# Tuning a nanobody against YqaH

The target is YqaH, a small protein from Bacillota; the sequence used here may be just one domain of it. The binding site is mostly helical, with exposed hydrophobic side chains and serines lying among acidic residues and a few basic ones.

Target sequence: MNTNHFLKADVPIAKRKIESAEELSIMLSEALRDGDYEEAISLAGSIKVLTEDISRLANKGRLYETALKMQQQGINLTVVSRCIG

Starting nanobody: QVQLQESGGGLVQPGGSLRLSCSASGSTFNINRMGWYRQALGKQRELVANISKKGRSYYIDSVKGRFTISRDNAKNMVYLQMNSLKPEDTAVYFCNALEWNDGTYNFPVMYWGQGTQVTVSS

Computed backbone of the complex, before any changes:
């Protein structure tokens, strides 16, 4: 599991969400094989919510990394700091 | 709340066997899956195998044919029979349980044991 793109404080919750999404993906595959399409729809919904949350955490960390690189290069960070805060 | 306790780890020679056990206690009615993850030194935790309430099992490719997961729902136990062990199977093995639709969460809850060490070395 690659976690380099999360803020340090977000790593524990991001890992929990990723692991949960992985387990639900196994359940989704089984529901589809068993023809349980109502359960499959429910599982897909939960996976969607988890993956959206993970994506938000990853984007937050990537924006912070970009801001650090710009600061190290002497670039004005006024616009970038609003995106982090 | 669900509490998980692993046992059965130890030191074994390559080609040997071990059987891990995990007992679940507490509010276990909503547990959908139980399983095993492992974490080798300096690596991230990875899924090994899990099993549903109905007995459907899943394995990662590197353990297929060597490991067998089983579950005793009456005793709230899950077992991992590990055969043909290799040095790359050396890790701390964690029992886990996945609870669906419990509490105030809008996603499932995962419970973890404290881990049991498995070492495969001559």
């Amino acid at each position: 599991m690659n976690t380099n793109h999360f803020l340090k404080a977000d790593v524990p919750i991001a890992k929990r969400k990723i692991e949960s999404a992985e387990e639900l993906s196994i359940m989704l595959s089984e529901a589809l094989r068993d023809g349980d399409y109502e359960e499959a729809i429910s599982l897909a919904g939960s996976i969607k919510v988890l993956t959206e949350d993970i994506s938000r955490l990853a984007n937050k960390g990537r924006l912070y990394e970009t801001a650090l690189k710009m600061q190290q290069q002497g670039i004005n960070l006024t616009v970038v700091s609003r995106c982090i805060g | 709340q669900v509490q998980l306790q692993e046992s059965g780890g130890g030191l074994v020679q390559p080609g040997g066997s071990l059987r891990l056990s995990c007992s679940a206690s507490g509010s276990t009615f909503n547990i959908n899956r139980m399983g095993w993850y492992r974490q080798a030194l300096g690596k991230q935790r990875e899924l090994v195998a899990n099993i549903s309430k109905k007995g459907r099992s899943y394995y990662i490719d590197s353990v297929k044919g060597r490991f067998t997961i089983s579950r005793d729902n009456a005793k709230n136990m899950v077992y991992l029979q590990m055969n043909s062990l290799k040095p790359e199977d050396t890790a701390v093995y964690f029992c886990n349980a996945l609870e669906w639709n419990d509490g105030t969460y809008n996603f499932p809850v995962m419970y973890w044991g404290q881990g049991t060490q498995v070492t495969v070395s001559s």

Numbering runs sequentially along each chain, not by an antibody scheme. Every structure and change in binding described here is predicted rather than measured. Each mutant is built on the best design so far, called the template.

At the start, the binder's CDR3 loop touches target Leu24, Ser46 and Leu50, among others, while arginines in CDR1 and CDR2 pair with target Glu30 and Asp34.

## Asn50Phe and Tyr58Phe

Once Asn50Phe and Tyr58Phe are introduced, the nanobody is predicted to bind much more weakly. In the template's CDR2, Asn50 hydrogen-bonds to target Glu23 and Tyr58 rests against target Ile26. Phenylalanine cannot supply that hydrogen bond, but the mutant has no reliable pose, so the cause is uncertain.

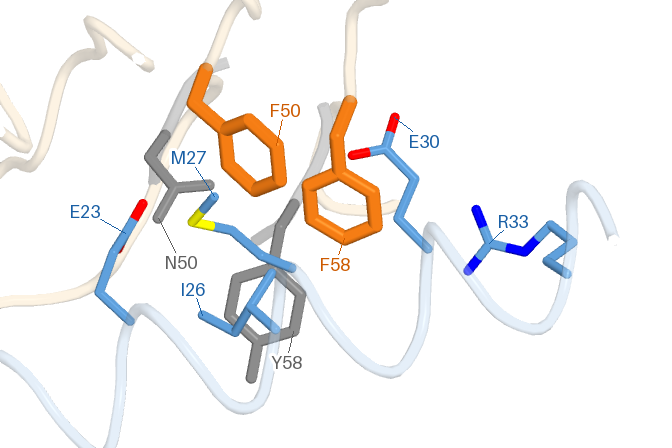
Asn50Phe and Tyr58Phe near target Glu23, Ile26 and Glu30, with old side chains gray, new ones orange and target residues blue. Each close-up shows one of several predicted models, with close polar atoms joined by dashes; only those that persist from model to model count as bonds in the text.

## Arg33Phe and Tyr105Leu

Arg33Phe with Tyr105Leu: a much worse binder, by prediction. Binder Arg33, in CDR1, lies against target Met27 and forms a salt bridge with Glu30, whereas Tyr105 in CDR3 has no steady contact. The mutant cannot be placed with confidence, though losing the charge pair is a plausible cost.

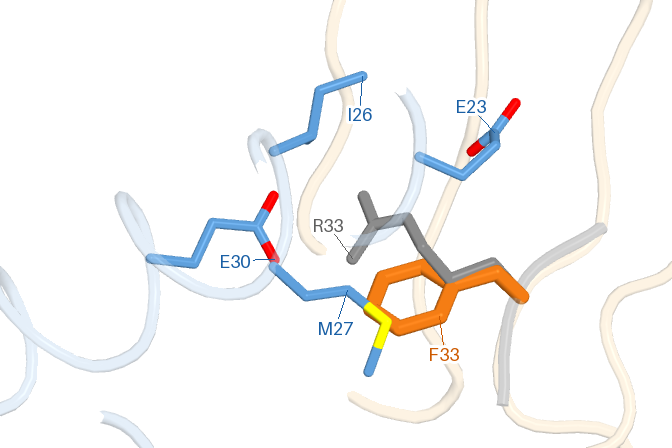
Arg33Phe, overlaid on the template's pose, near target Met27 and Glu30.

## Asn50Leu and Tyr58Arg

Asn50Leu and Tyr58Arg in the binder are expected to lower affinity for the target. Leucine removes the polar partner of target Glu23, and arginine replaces the ring beside hydrophobic target Ile26 with a charge. Either could hurt, but the new contacts are unresolved.

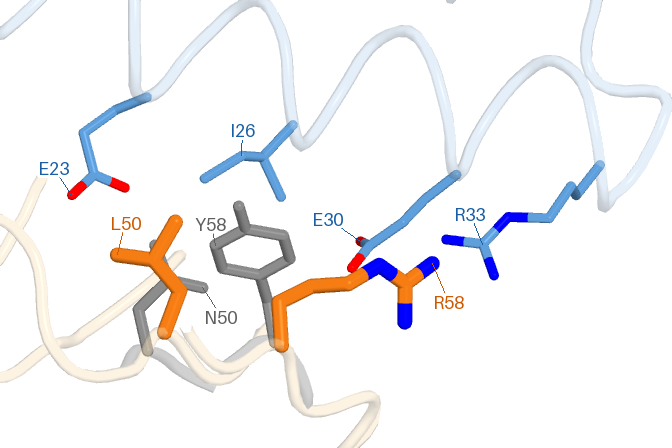
Asn50Leu and Tyr58Arg, overlaid on the template's pose, near target Glu23, Ile26 and Glu30.

## Asn50Glu and Tyr58Asp

My read on Asn50Glu with Tyr58Asp is probably no real difference in predicted affinity. Glu50 sits near the like-charged target Glu30, and Asp58 makes no steady contact. However, the binder shifts: its Asn32 gains a hydrogen bond to target Glu39, and its Arg33 a salt bridge to target Glu23. These gains may offset the losses, so the original contacts at 50 and 58 seem replaceable. The starting design remains the template.

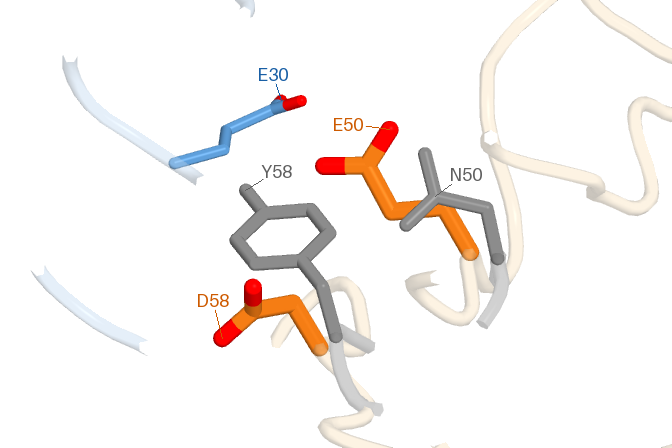
Asn50Glu and Tyr58Asp near target Glu30, with the old binder overlaid on the new pose.

## Arg56Asn and Met110Arg

When Arg56Asn and Met110Arg enter the template, predicted binding improves. In CDR3, Met110 touches target Glu19 and Ser20; Arg110 instead forms a salt bridge with target Glu23. In CDR2, Asn56 gives up a salt bridge to target Asp34 but still touches it, and no longer holds a positive charge near target Arg33.

The pose shifts too. Framework hydrogen bonds from Tyr37 and Gln44 disappear, while binder Asn32 reaches target Glu39 and binder Arg33 pairs with target Asp34. Better charge matching may explain the gain, and both swaps are carried forward.

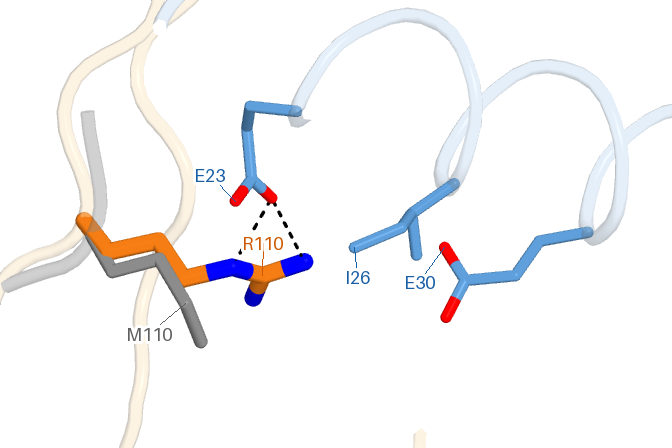
Met110Arg near target Glu23, Ile26 and Glu30, with the old binder overlaid on the new pose.

## Tyr58Leu and Phe107Gly

Relative to the template, Tyr58Leu and Phe107Gly make a far poorer binder in the prediction. The template's Tyr58 now leans on target Arg33, and its Phe107 nestles among target Ile13, Arg16, Lys17, Ser20 and Leu50. Glycine has no side chain to cover that patch, a likely penalty, although no dependable pose emerges to confirm it.

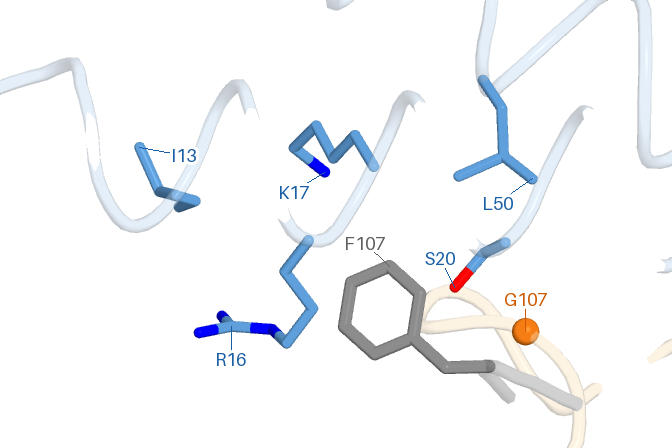
Phe107Gly beside target Ile13, Arg16, Lys17, Ser20 and Leu50.

## Tyr58Ser and Tyr105Phe

With Tyr58Ser and Tyr105Phe in place, the nanobody becomes a weaker binder in the model. Serine removes the ring lying against target Arg33, and phenylalanine strips the hydroxyl from Tyr105, which now touches target Val49. The mutant's placement is uncertain, and neither swap can be singled out.

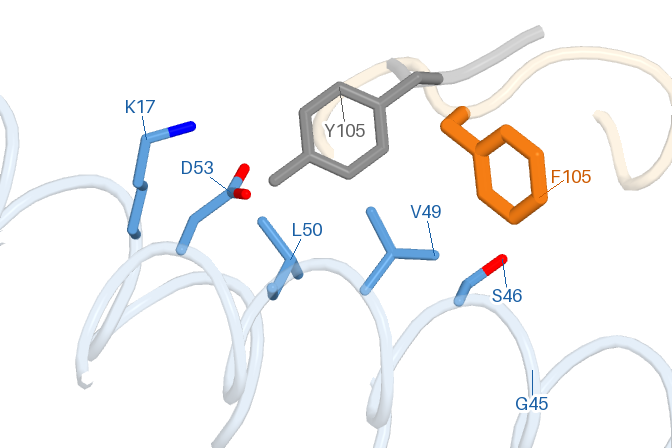
Tyr105Phe near target Ser46, Val49 and Asp53.

## Asn32Asp and Asn56Phe

Asn32Asp with Asn56Phe: a worse binder, as computed. The two asparagines meet target Glu39 and Asp34, respectively. Aspartate would face a like charge, and phenylalanine offers a carboxylate no hydrogen bond. Both explanations are inferences, since the mutant lacks a trustworthy pose.

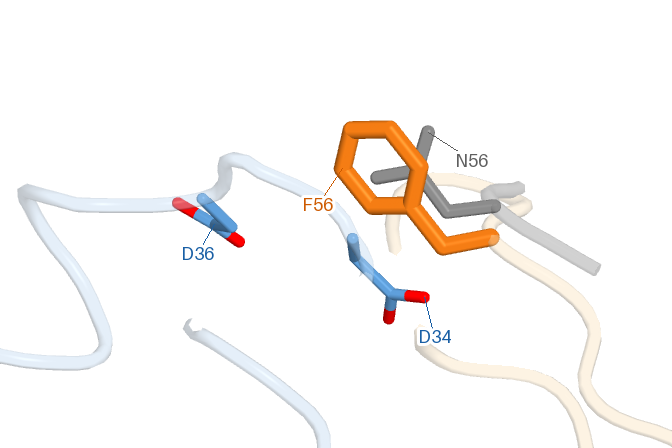
Asn56Phe beside target Asp34 and Asp36.

## Asp102Ser and Phe107Ile

Asp102Ser and Phe107Ile in CDR3 are expected to reduce affinity. Asp102 hydrogen-bonds to target Ser42, which the new serine only grazes. Ile107 holds none of the phenylalanine's contacts steadily, suggesting that this patch needs the breadth of a ring as well as hydrophobicity.

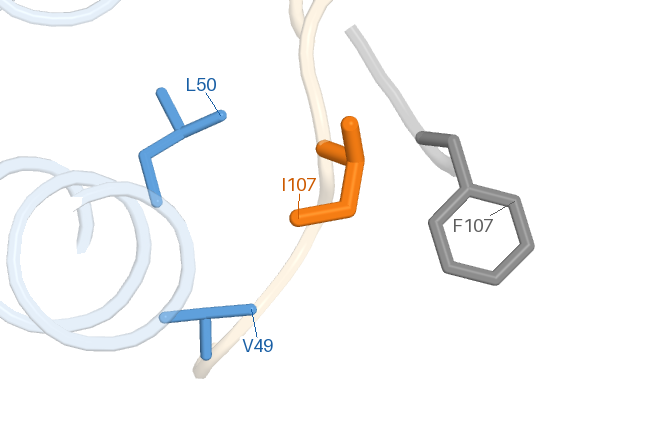
Phe107Ile near target Val49 and Leu50, with the old binder overlaid on the new pose.

## Trp100Arg and Asn106Leu

I read Trp100Arg with Asn106Leu as a probable gain in predicted affinity. In CDR3, Trp100 lies against target Leu24, Met27, Ser42 and Leu43. Arginine's long side chain keeps the last three contacts, and adds a salt bridge to target Glu39 and hydrogen bonds to Ser42 and Ser46.

Where Asn106 has no steady partner, Leu106 covers target Ser46, Val49 and Leu50, and its backbone hydrogen-bonds to target Ser20. Both new residues appear to suit their surroundings, although binder Asn32 and Asp102 lose their hydrogen bonds. The pair joins the template.

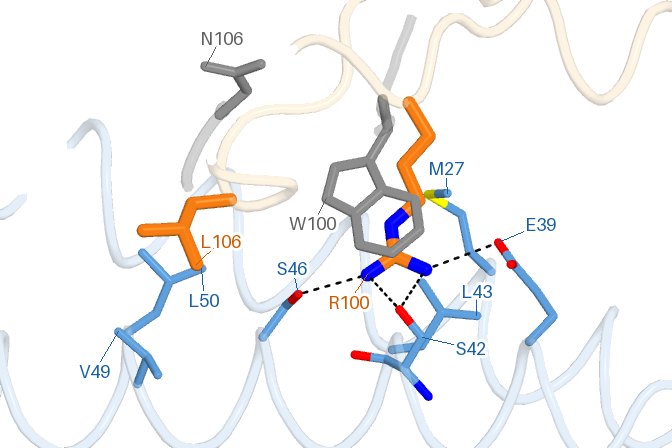
Trp100Arg and Asn106Leu among target Met27, Glu39, Ser42, Ser46, Val49 and Leu50.

## Lys53Ile

When Lys53Ile is introduced into the template, modelled binding improves. Neither side chain at this CDR2 position steadily touches the target, so direct contacts do not explain the result. Binder Asn32 regains its hydrogen bond to target Glu39, which hints at an indirect effect on the loops. The swap is kept.

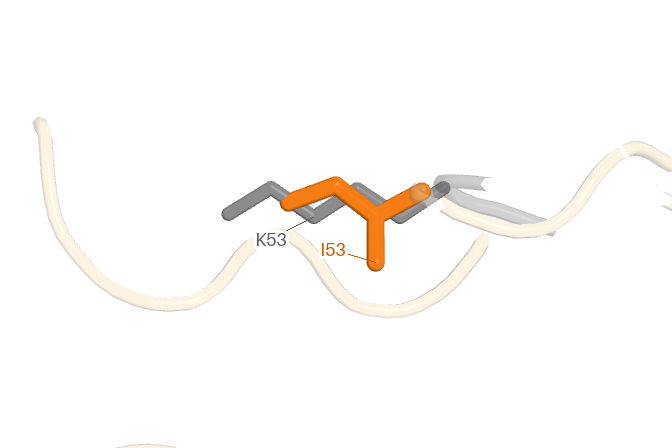
Lys53Ile, with no target residue close enough to be drawn.

## Asn56Arg

Compared with the template, Asn56Arg is predicted to make a far poorer binder. The restored arginine still touches target Asp34 and adds a hydrogen bond to its backbone, while binder Arg100 loses its packing against target Ser42. These small changes do not account for so large a drop, but they warn that an acidic neighbour is no guarantee that arginine will help.

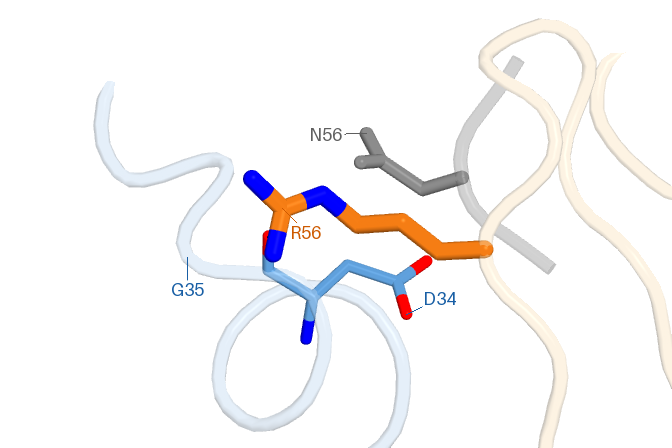
Asn56Arg beside target Asp34 and Gly35.

## Arg33Tyr and Tyr58Phe

Once Arg33Tyr and Tyr58Phe are made, computed binding becomes much weaker. Binder Arg33 forms salt bridges to target Glu30 and Asp34, which neutral tyrosine cannot reproduce. Phe58 retains the ring that meets target Arg33 in the template. Lost charge is the likelier cause, though the mutant has no well-defined pose.

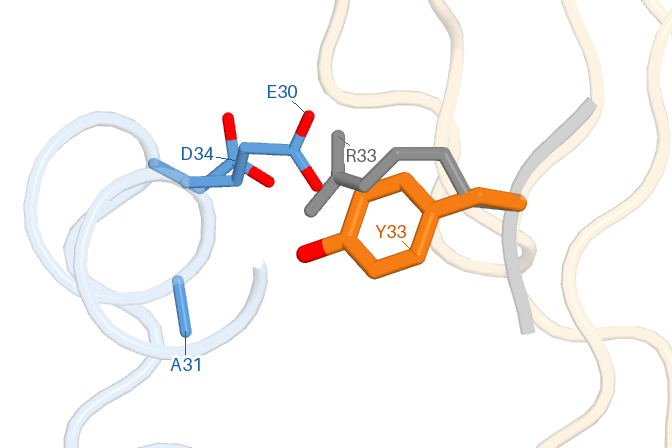
Arg33Tyr, overlaid on the template's pose, near target Glu30, Ala31 and Asp34.

## Lys54Arg and Leu106Arg

Lys54Arg with Leu106Arg: a much worse binder in the prediction. Lys54 in CDR2 pairs with target Asp36, and arginine preserves its charge. Leu106Arg is more drastic, bringing a charge to the hydrophobic surface of target Val49 and Leu50. That mismatch may be responsible, but no convincing pose is available to check.

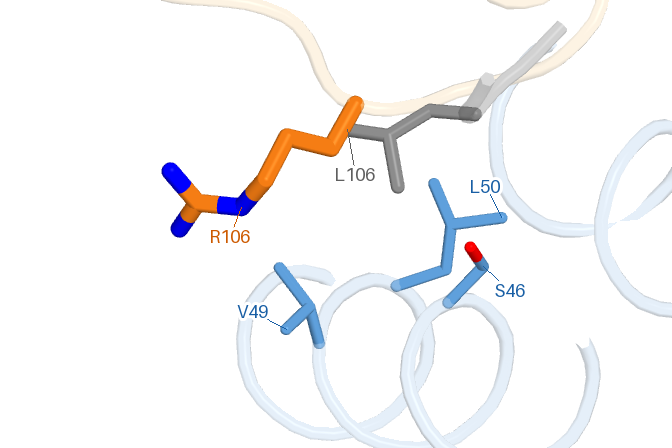
Leu106Arg beside target Ser46, Val49 and Leu50.

## Arg33Tyr and Phe107Tyr

Arg33Tyr and Phe107Tyr are expected to lower affinity sharply. Tyr107 keeps the phenylalanine's contacts and adds a hydrogen bond to target Lys17. Tyr33 trades the salt bridges to target Glu30 and Asp34 for contact with Met27, and binder Asn32 and Lys54 lose their acidic partners too. The damage seems to centre on position 33, though neither swap is tested alone.

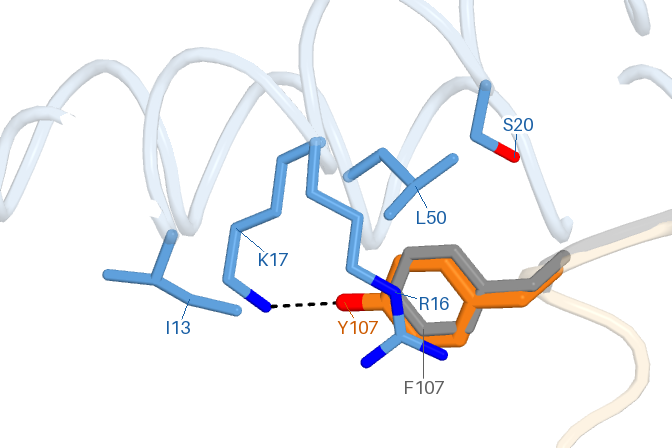
Phe107Tyr among target Arg16, Lys17, Ser20 and Leu50.

## Asn56Arg and Asp102Pro

My read on Asn56Arg with Asp102Pro is probably a large loss of predicted affinity. Arg56 leaves target Asp34 for Asp36 and the backbone of Gly35, while binder Asn32 loses its hydrogen bond to target Glu39. Position 102 has no steady contact before or after. Since Asn56Arg alone does comparable harm, proline need not be to blame.

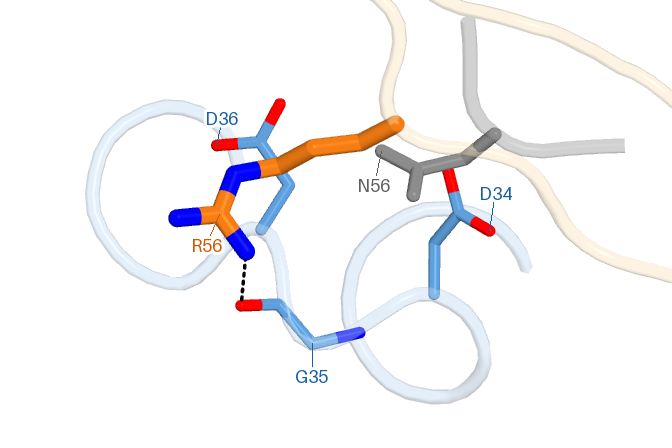
Asn56Arg near target Asp34, Gly35 and Asp36.

## What YqaH wants from a binder

The best design carries Lys53Ile, Arg56Asn, Trp100Arg, Asn106Leu and Met110Arg. It is predicted to bind far better than the start, with a confidently modelled interface.

Final nanobody: QVQLQESGGGLVQPGGSLRLSCSASGSTFNINRMGWYRQALGKQRELVANISIKGNSYYIDSVKGRFTISRDNAKNMVYLQMNSLKPEDTAVYFCNALERNDGTYLFPVRYWGQGTQVTVSS

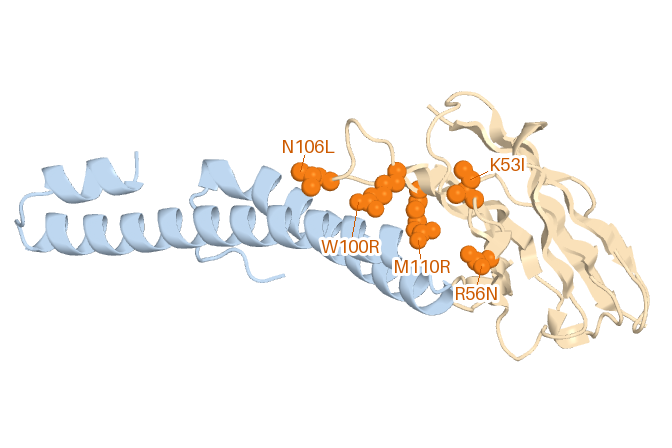
The final complex, with the target pale blue, the binder pale orange and side chains that differ from the start as orange spheres.

The predictions favor well-placed positive charges along the target's acidic residues: binder Arg110 against Glu23, Arg33 against Glu30 and Asp34, Lys54 against Asp36, and Arg100 against Glu39. They also favor hydrophobic cover from CDR3, with leucine at 106 over target Val49 and Leu50, and an aromatic ring at 107 beside target Arg16, Lys17 and Ser20. Neutral asparagines suit binder positions 32 and 56, and isoleucine is preferred to lysine at 53 despite making no steady contact.

The clearest thing to avoid in this pose is arginine at binder position 56. Aromatics at 33, a charge at 106, and glycine or isoleucine at 107 also look unfavorable, although that evidence comes only from paired swaps.